# Design review: a minibinder for an enamine/imine deaminase

The target is an enamine/imine deaminase from Planctomycetota.

Target sequence: MRQSVHVSVSTHGPRRLASTGSPWEPKAGYSRAVRIGGTIAVTGTIGLEPDGSLAPTAGGQARRALAIVVASIEALGGQASDVIRTRIYVTDIGRFEEVAAEHAEVFAAIRPALTMVEVSRLILPGALVEVEADAVVLEG

Starting binder sequence: MFSKEELIRMYDEAMEAAKEAEEKGDGPIVYYDRLVFVFVTIYEYLEENGVEDAEKIPKKNLKEKLEELQ

The structures here are computed, and every effect on binding is a judgment drawn from a predicted interface, not a measurement.

## Helix 2 and its surroundings

Model output for D33Q: greatly impaired binding to the target. In the starting design, binder D33 on helix 2 forms a salt bridge with target R32 and a hydrogen bond with target Y30, despite lying near the negative charge of target E25. Glutamine is longer and neutral, and the prediction finds no reliable placement for this design. The aspartate's interactions appear to be worth more than any repulsion from E25.

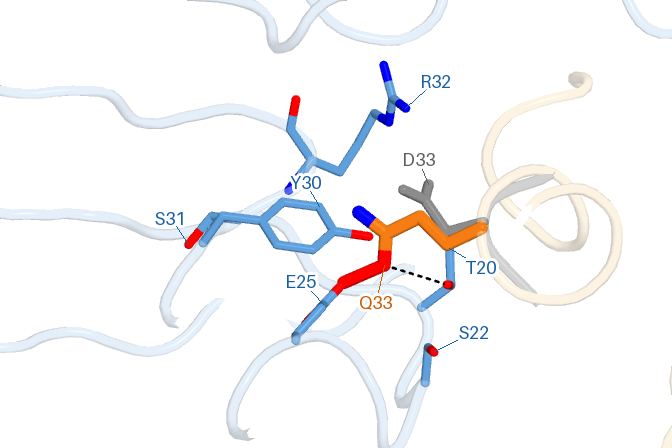
D33Q near target E25, Y30 and R32, with the old side chain in gray, the new one in orange and target residues in blue. Throughout, dashed lines are the polar contacts of just the one model drawn; the text counts only contacts that most of the models share.

The I29V change is predicted to be neutral for binding. Binder I29, early in helix 2, rests against target V7, A71 and S72. Valine keeps these contacts and also touches target R32, so a slightly smaller branched side chain seems to serve equally well. The starting design remains the running best.

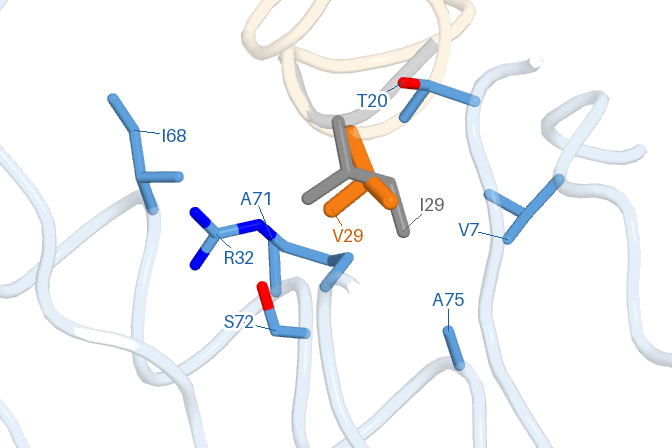
I29V among target V7, R32, A71 and S72.

Swap in Y43M and the design ends up a weaker binder in the prediction. Binder Y43, toward the far end of helix 2, lies against target L124 and P125. With methionine, the model cannot place the binder with confidence. A flat ring may cover this leucine and proline better than a flexible chain does.

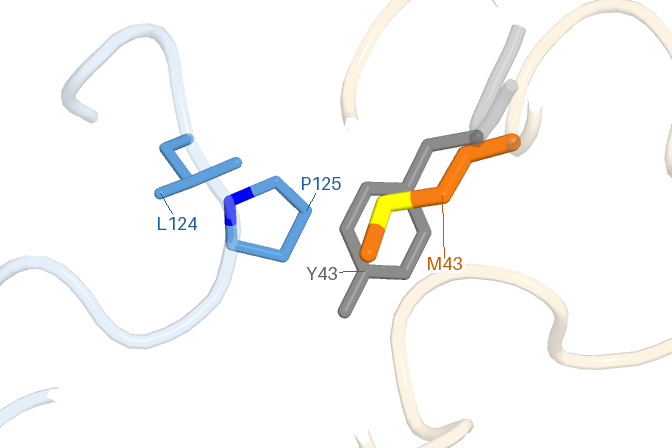
Y43M beside target L124 and P125.

Consider D33M. Relative to the running best, the predicted affinity is sharply lowered. Methionine can replace neither the salt bridge to target R32 nor the hydrogen bond to target Y30, and no dependable complex emerges. A hydrophobic side chain looks poorly suited to this polar site.

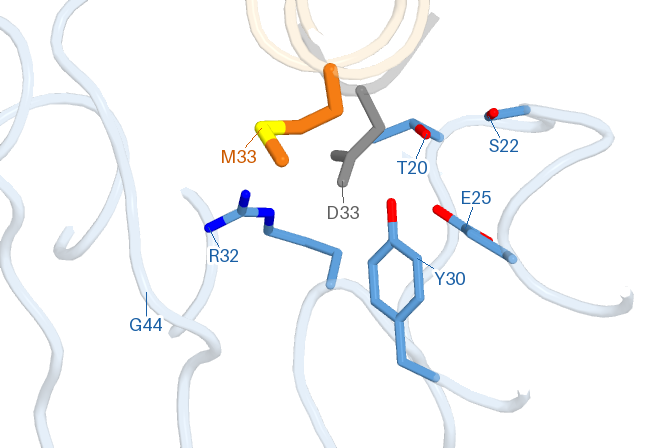
D33M with target E25, Y30 and R32.

Our model estimates that L35F diminishes binding. Binder L35, in the middle of helix 2, contacts target L48. Phenylalanine keeps that contact and extends to target D51 and G52, while binder D33 gains a hydrogen bond to target T20 and binder V36 reaches target L48. These added contacts do not explain the decline.

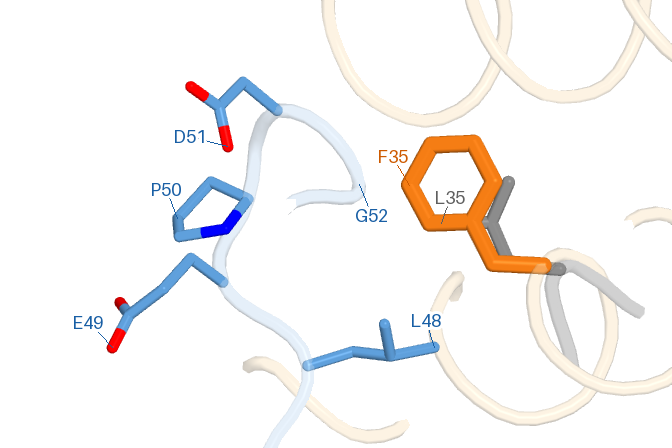
L35F against target L48, D51 and G52.

If D33N is made, the binder is expected to bind the target far worse. Asparagine is close to aspartate in size and can still form hydrogen bonds, yet the binder's position on the target becomes uncertain. Taken with the glutamine and methionine designs, this suggests that the negative charge facing target R32 is what matters.

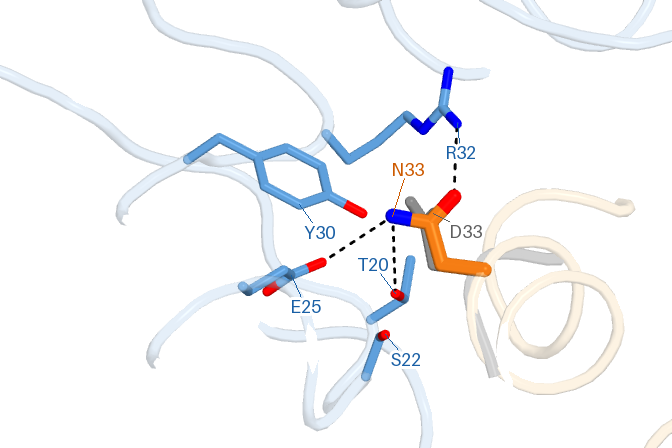
D33N near target T20, E25, Y30 and R32.

## The flanking helices and the W24 patch

Model output for E22D: essentially unaltered binding to the target. Binder E22 on helix 1 leans on target P50, and the shorter aspartate does the same. Either acidic side chain appears adequate, and the replacement is not carried forward.

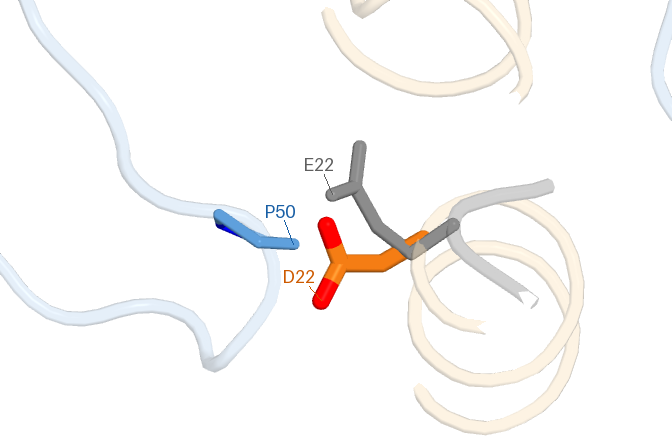
E22D next to target P50.

The K59S change is computed to be about neutral for binding. Binder K59 on helix 3 lies against target L124 and donates a hydrogen bond to the backbone of target P125. Serine loses the bond and only grazes target G52 and L124, which suggests that the lysine's contacts add little overall. The running best keeps K59.

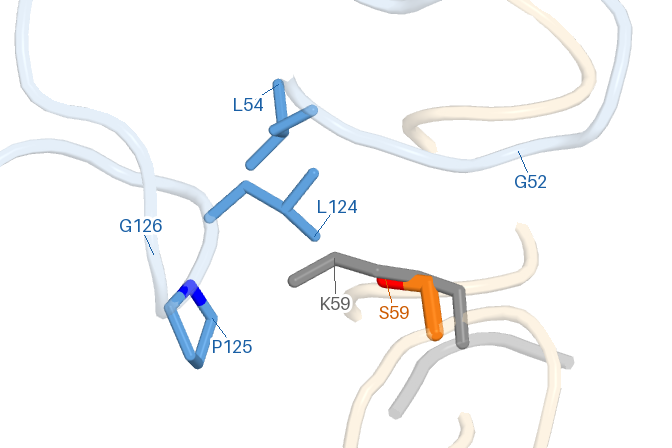
K59S near target G52, L124 and P125.

Swap in V36S and the model predicts a weaker binder. Binder V36, midway along helix 2, sits against target W24. Serine is smaller and polar, and the design has no well-defined placement. The tryptophan probably needs a nonpolar partner here.

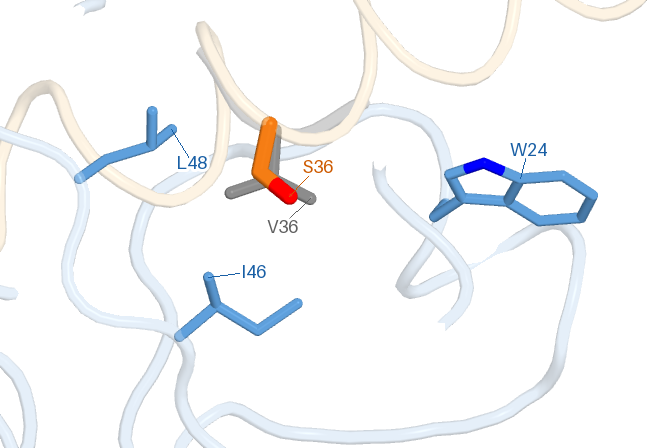
V36S with target W24, I46 and L48.

Consider F37R. The modelled affinity falls far below that of the running best. Binder F37 covers target P23 and W24, rings that suit an aromatic neighbor. With arginine, the prediction does not settle on a complex, plausibly because a flexible, charged side chain cannot reproduce that packing.

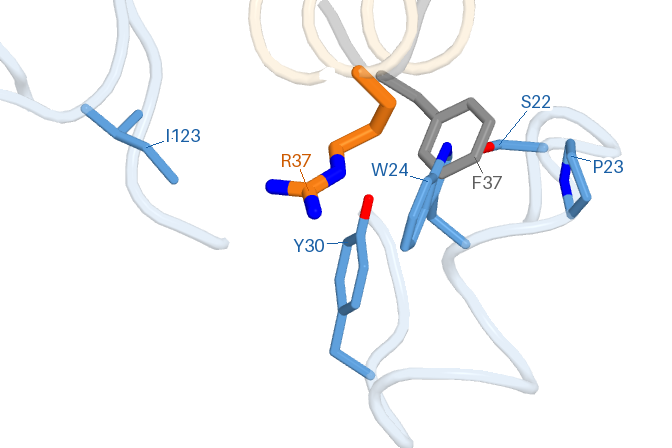
F37R facing target P23 and W24.

Our model estimates that V36S and K59P together diminish binding. They remove the valine that meets target W24 and the lysine that meets target L124 and P125, and no trustworthy arrangement results. Proline may disturb helix 3, but V36S alone gives a similar outcome, so no separate cost can be assigned to K59P.

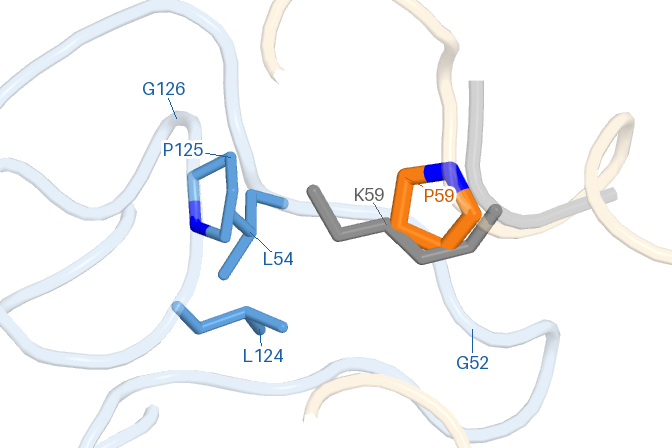
K59P, one of the paired replacements, near target L54, L124 and P125.

## The central face of helix 2

If Y32H is made, the binder is predicted to bind the target better. Binder Y32 fits among target R32, T45, I46, L48 and I68 and hydrogen-bonds to the backbone of I46. Histidine preserves that bond and the contact with I68, but gives up the rest. The smaller ring may make the backbone bond with less crowding, although the contacts alone do not establish this. The design becomes the running best, and subsequent designs carry H32.

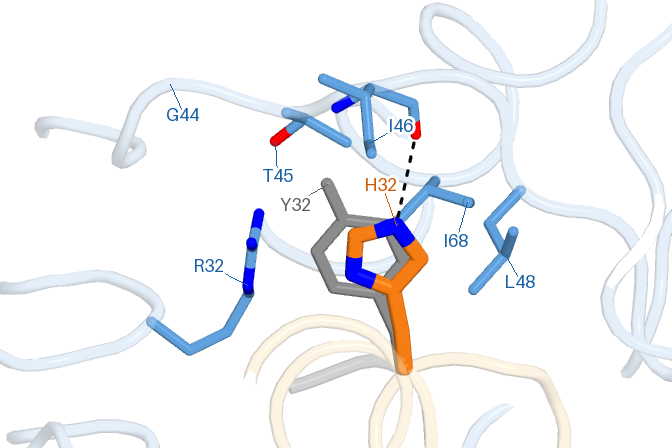
Y32H among target R32, T45, I46, L48 and I68.

Model output for R34M: binding to the target much as before. In the running best, binder R34 on helix 2 only brushes target S22. Methionine contacts target P23 instead, and binder P28, V30 and H32 pick up target R64, V7 and T45, respectively. None of this yields a clear benefit, so R34 stays.

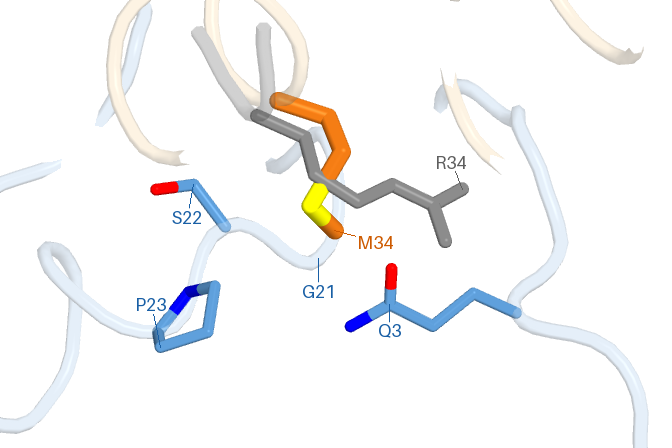
R34M beside target G21, S22 and P23.

The combined D33N and L35M change is predicted to hurt binding badly. Binder N33 still touches target T20 and forms hydrogen bonds with target E25 and R32, but the salt bridge and the bond to target Y30 are gone. Binder M35 meets target L48 as leucine does. Elsewhere, binder V36 loses target I46, while binder M15, P28 and H32 gain contacts. The earlier result for D33N alone makes the missing charge the likely cause, and the effect of L35M is unresolved.

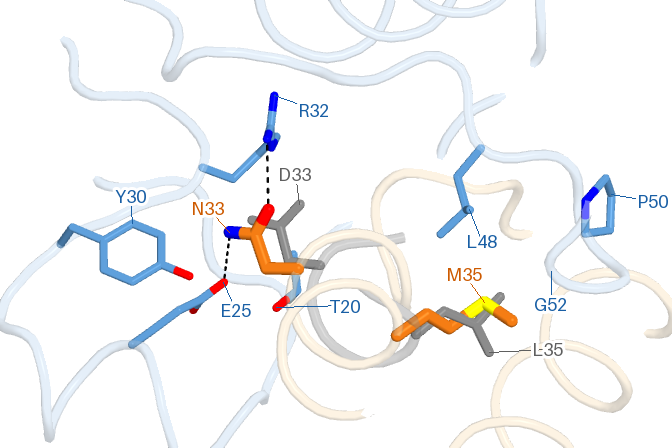
D33N and L35M with target T20, E25, Y30, R32 and L48.

Swap in F39G and the binder ends up weaker, according to the model. Binder F39 on helix 2 spans target L48, G52 and L124, whereas glycine makes only glancing contact with L124. Binder M15, H32 and R34 gain contacts with target D51, L48 and G21, respectively, but these apparently do not compensate. The loss could reflect missing packing, glycine's tendency to loosen a helix, or both.

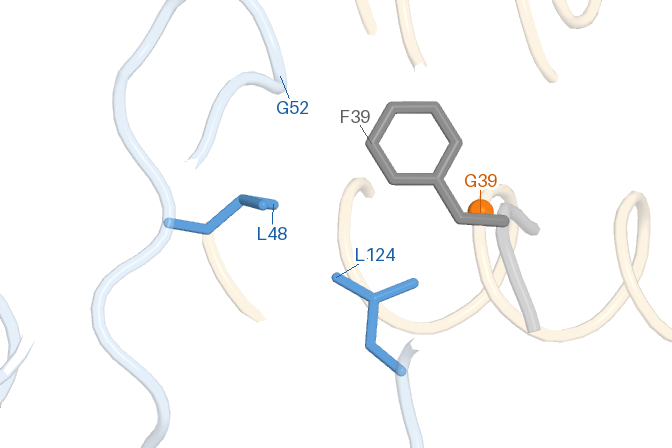
F39G opposite target L48, G52 and L124.

Consider F39Y together with E55F. Relative to the running best, the computed affinity is greatly lowered. Binder Y39 retains the phenylalanine's contacts with target L48, G52 and L124, and binder F55, in the loop before helix 3, touches target P125 as glutamate does. Binder P28 and R34 even add contacts. The contacts offer no explanation for the drop, and neither replacement is tested alone.

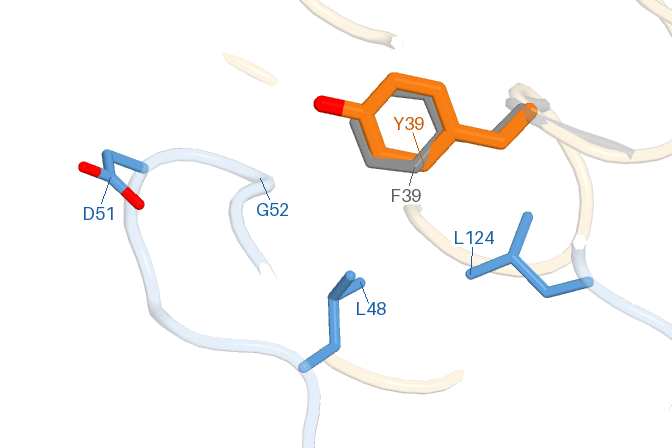
F39Y, one of the paired replacements, beside target L48, G52 and L124.

Our model estimates that P28D with D33N diminishes binding severely. Binder P28, at the start of helix 2, rests on target I68, while aspartate leaves it and just skims target S4 and H6. Binder N33 hydrogen-bonds to target T20 and R32 but has no salt bridge or bond to target Y30. Binder Y31 also loses its hydrogen bond to target R64, and binder V36 loses target I46. D33N could account for the outcome by itself, so the cost of P28D is uncertain.

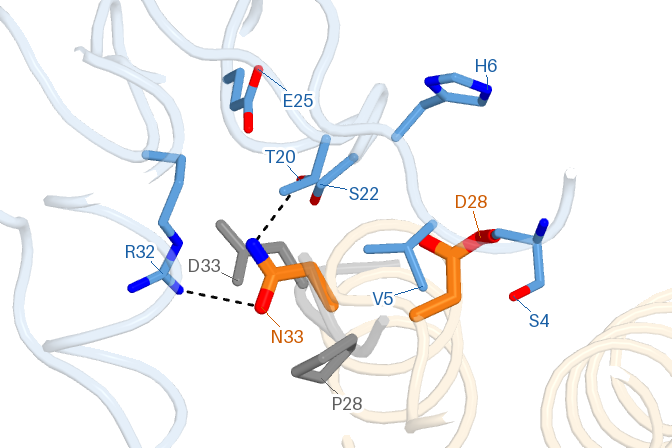
P28D and D33N with target S4, H6, T20 and R32.

## Around target L48 and L124

If F39H is made, the binder is expected to bind the target better. Binder H39 keeps the contact with target L48 and lets go of target G52 and L124. Binder M15, H32 and R34 gain the same contacts as in the glycine design, so those gains alone cannot explain the improvement. A compact, more polar ring may suit this spot better than phenylalanine while still supplying the side chain that glycine lacks. This design, with H32 and H39, becomes the running best.

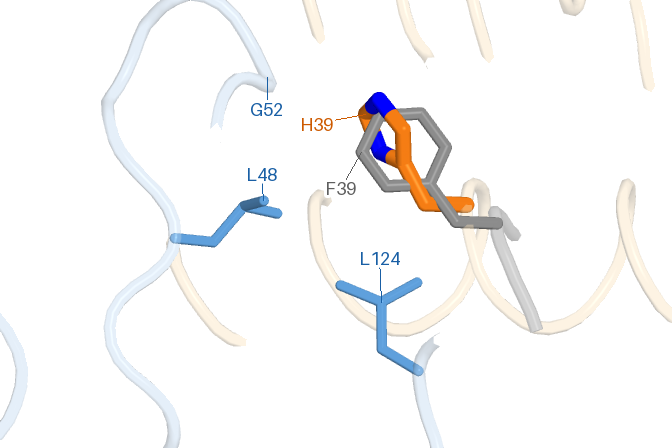
F39H next to target L48, G52 and L124.

Model output for G27S with K59L: improved binding to the target. Binder G27, in the loop before helix 2, has no consistent target contact, and serine only lightly touches target A71. Binder K59 in the running best contacts target L54 and L124 and bonds to the backbone of target P125. Leucine gives up that bond and nestles against target S53, L54 and L124. Nonpolar packing between the target's leucines is a plausible benefit, but the serine could also help by restraining the loop, and the two effects cannot be separated. Both replacements are carried forward.

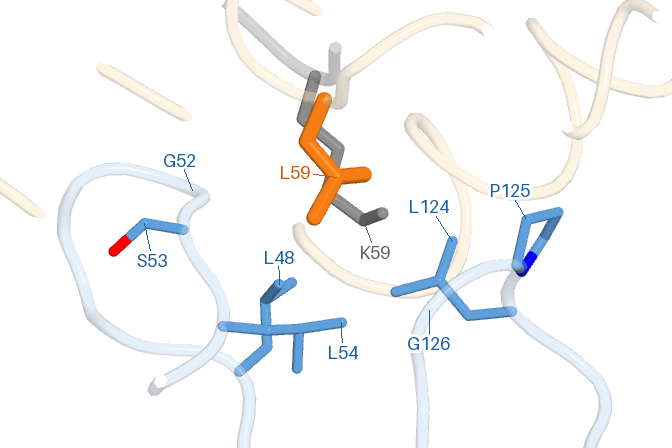
K59L, one of the paired replacements, among target S53, L54, L124 and P125.

## The resulting complex

The best design overall carries G27S, Y32H, F39H and K59L. It is predicted to bind far better than the starting design, and its interface is modelled with confidence.

Final binder sequence: MFSKEELIRMYDEAMEAAKEAEEKGDSPIVYHDRLVFVHVTIYEYLEENGVEDAEKIPLKNLKEKLEELQ

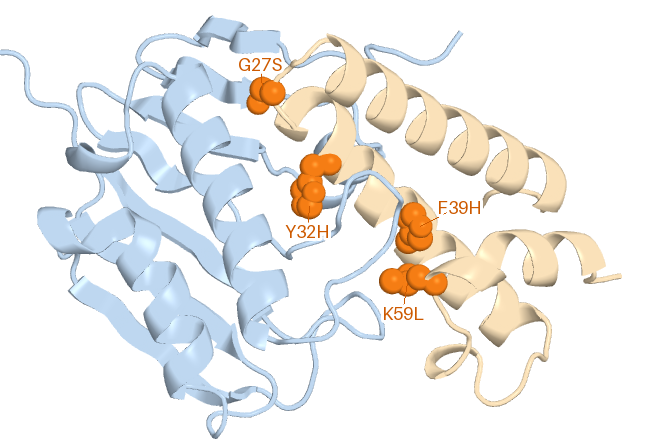
The whole final complex, with the target in pale blue, the binder in pale orange and side chains that differ from the start as orange spheres.

## What the target wants from a binder

The predictions favor an interface carried by helix 2, with aspartate at binder position 33 paired with target R32 and Y30. Every design that replaces it fares far worse, even when asparagine supplies hydrogen bonds. Nearby, they favor histidine over tyrosine at binder position 32, bonded to the backbone of target I46.

Around this polar center, the predictions favor nonpolar packing: binder V36 and aromatic F37 on the target's W24 patch, binder L35 on target L48, and the ring of binder Y43 on target L124 and P125. Binder Y31 and V40 also sit in the interface, though neither is varied here.

At binder position 39, histidine is preferred to phenylalanine or glycine. It makes no steady target contact in the final complex, so its benefit may be indirect. Binder L59 against target L54 and L124 is favored in combination with S27. Binder positions 22, 29 and 34 tolerate the replacements tried, as position 59 tolerates serine.

The predictions argue against neutralizing binder D33, putting serine or arginine in place of the nonpolar residues on target W24, enlarging binder L35 to phenylalanine, trading binder Y43 for methionine, emptying position 39, or pairing F39Y with E55F. Extra contacts are an unreliable guide on this surface, since both favored histidines touch less of the target than the larger rings they replace.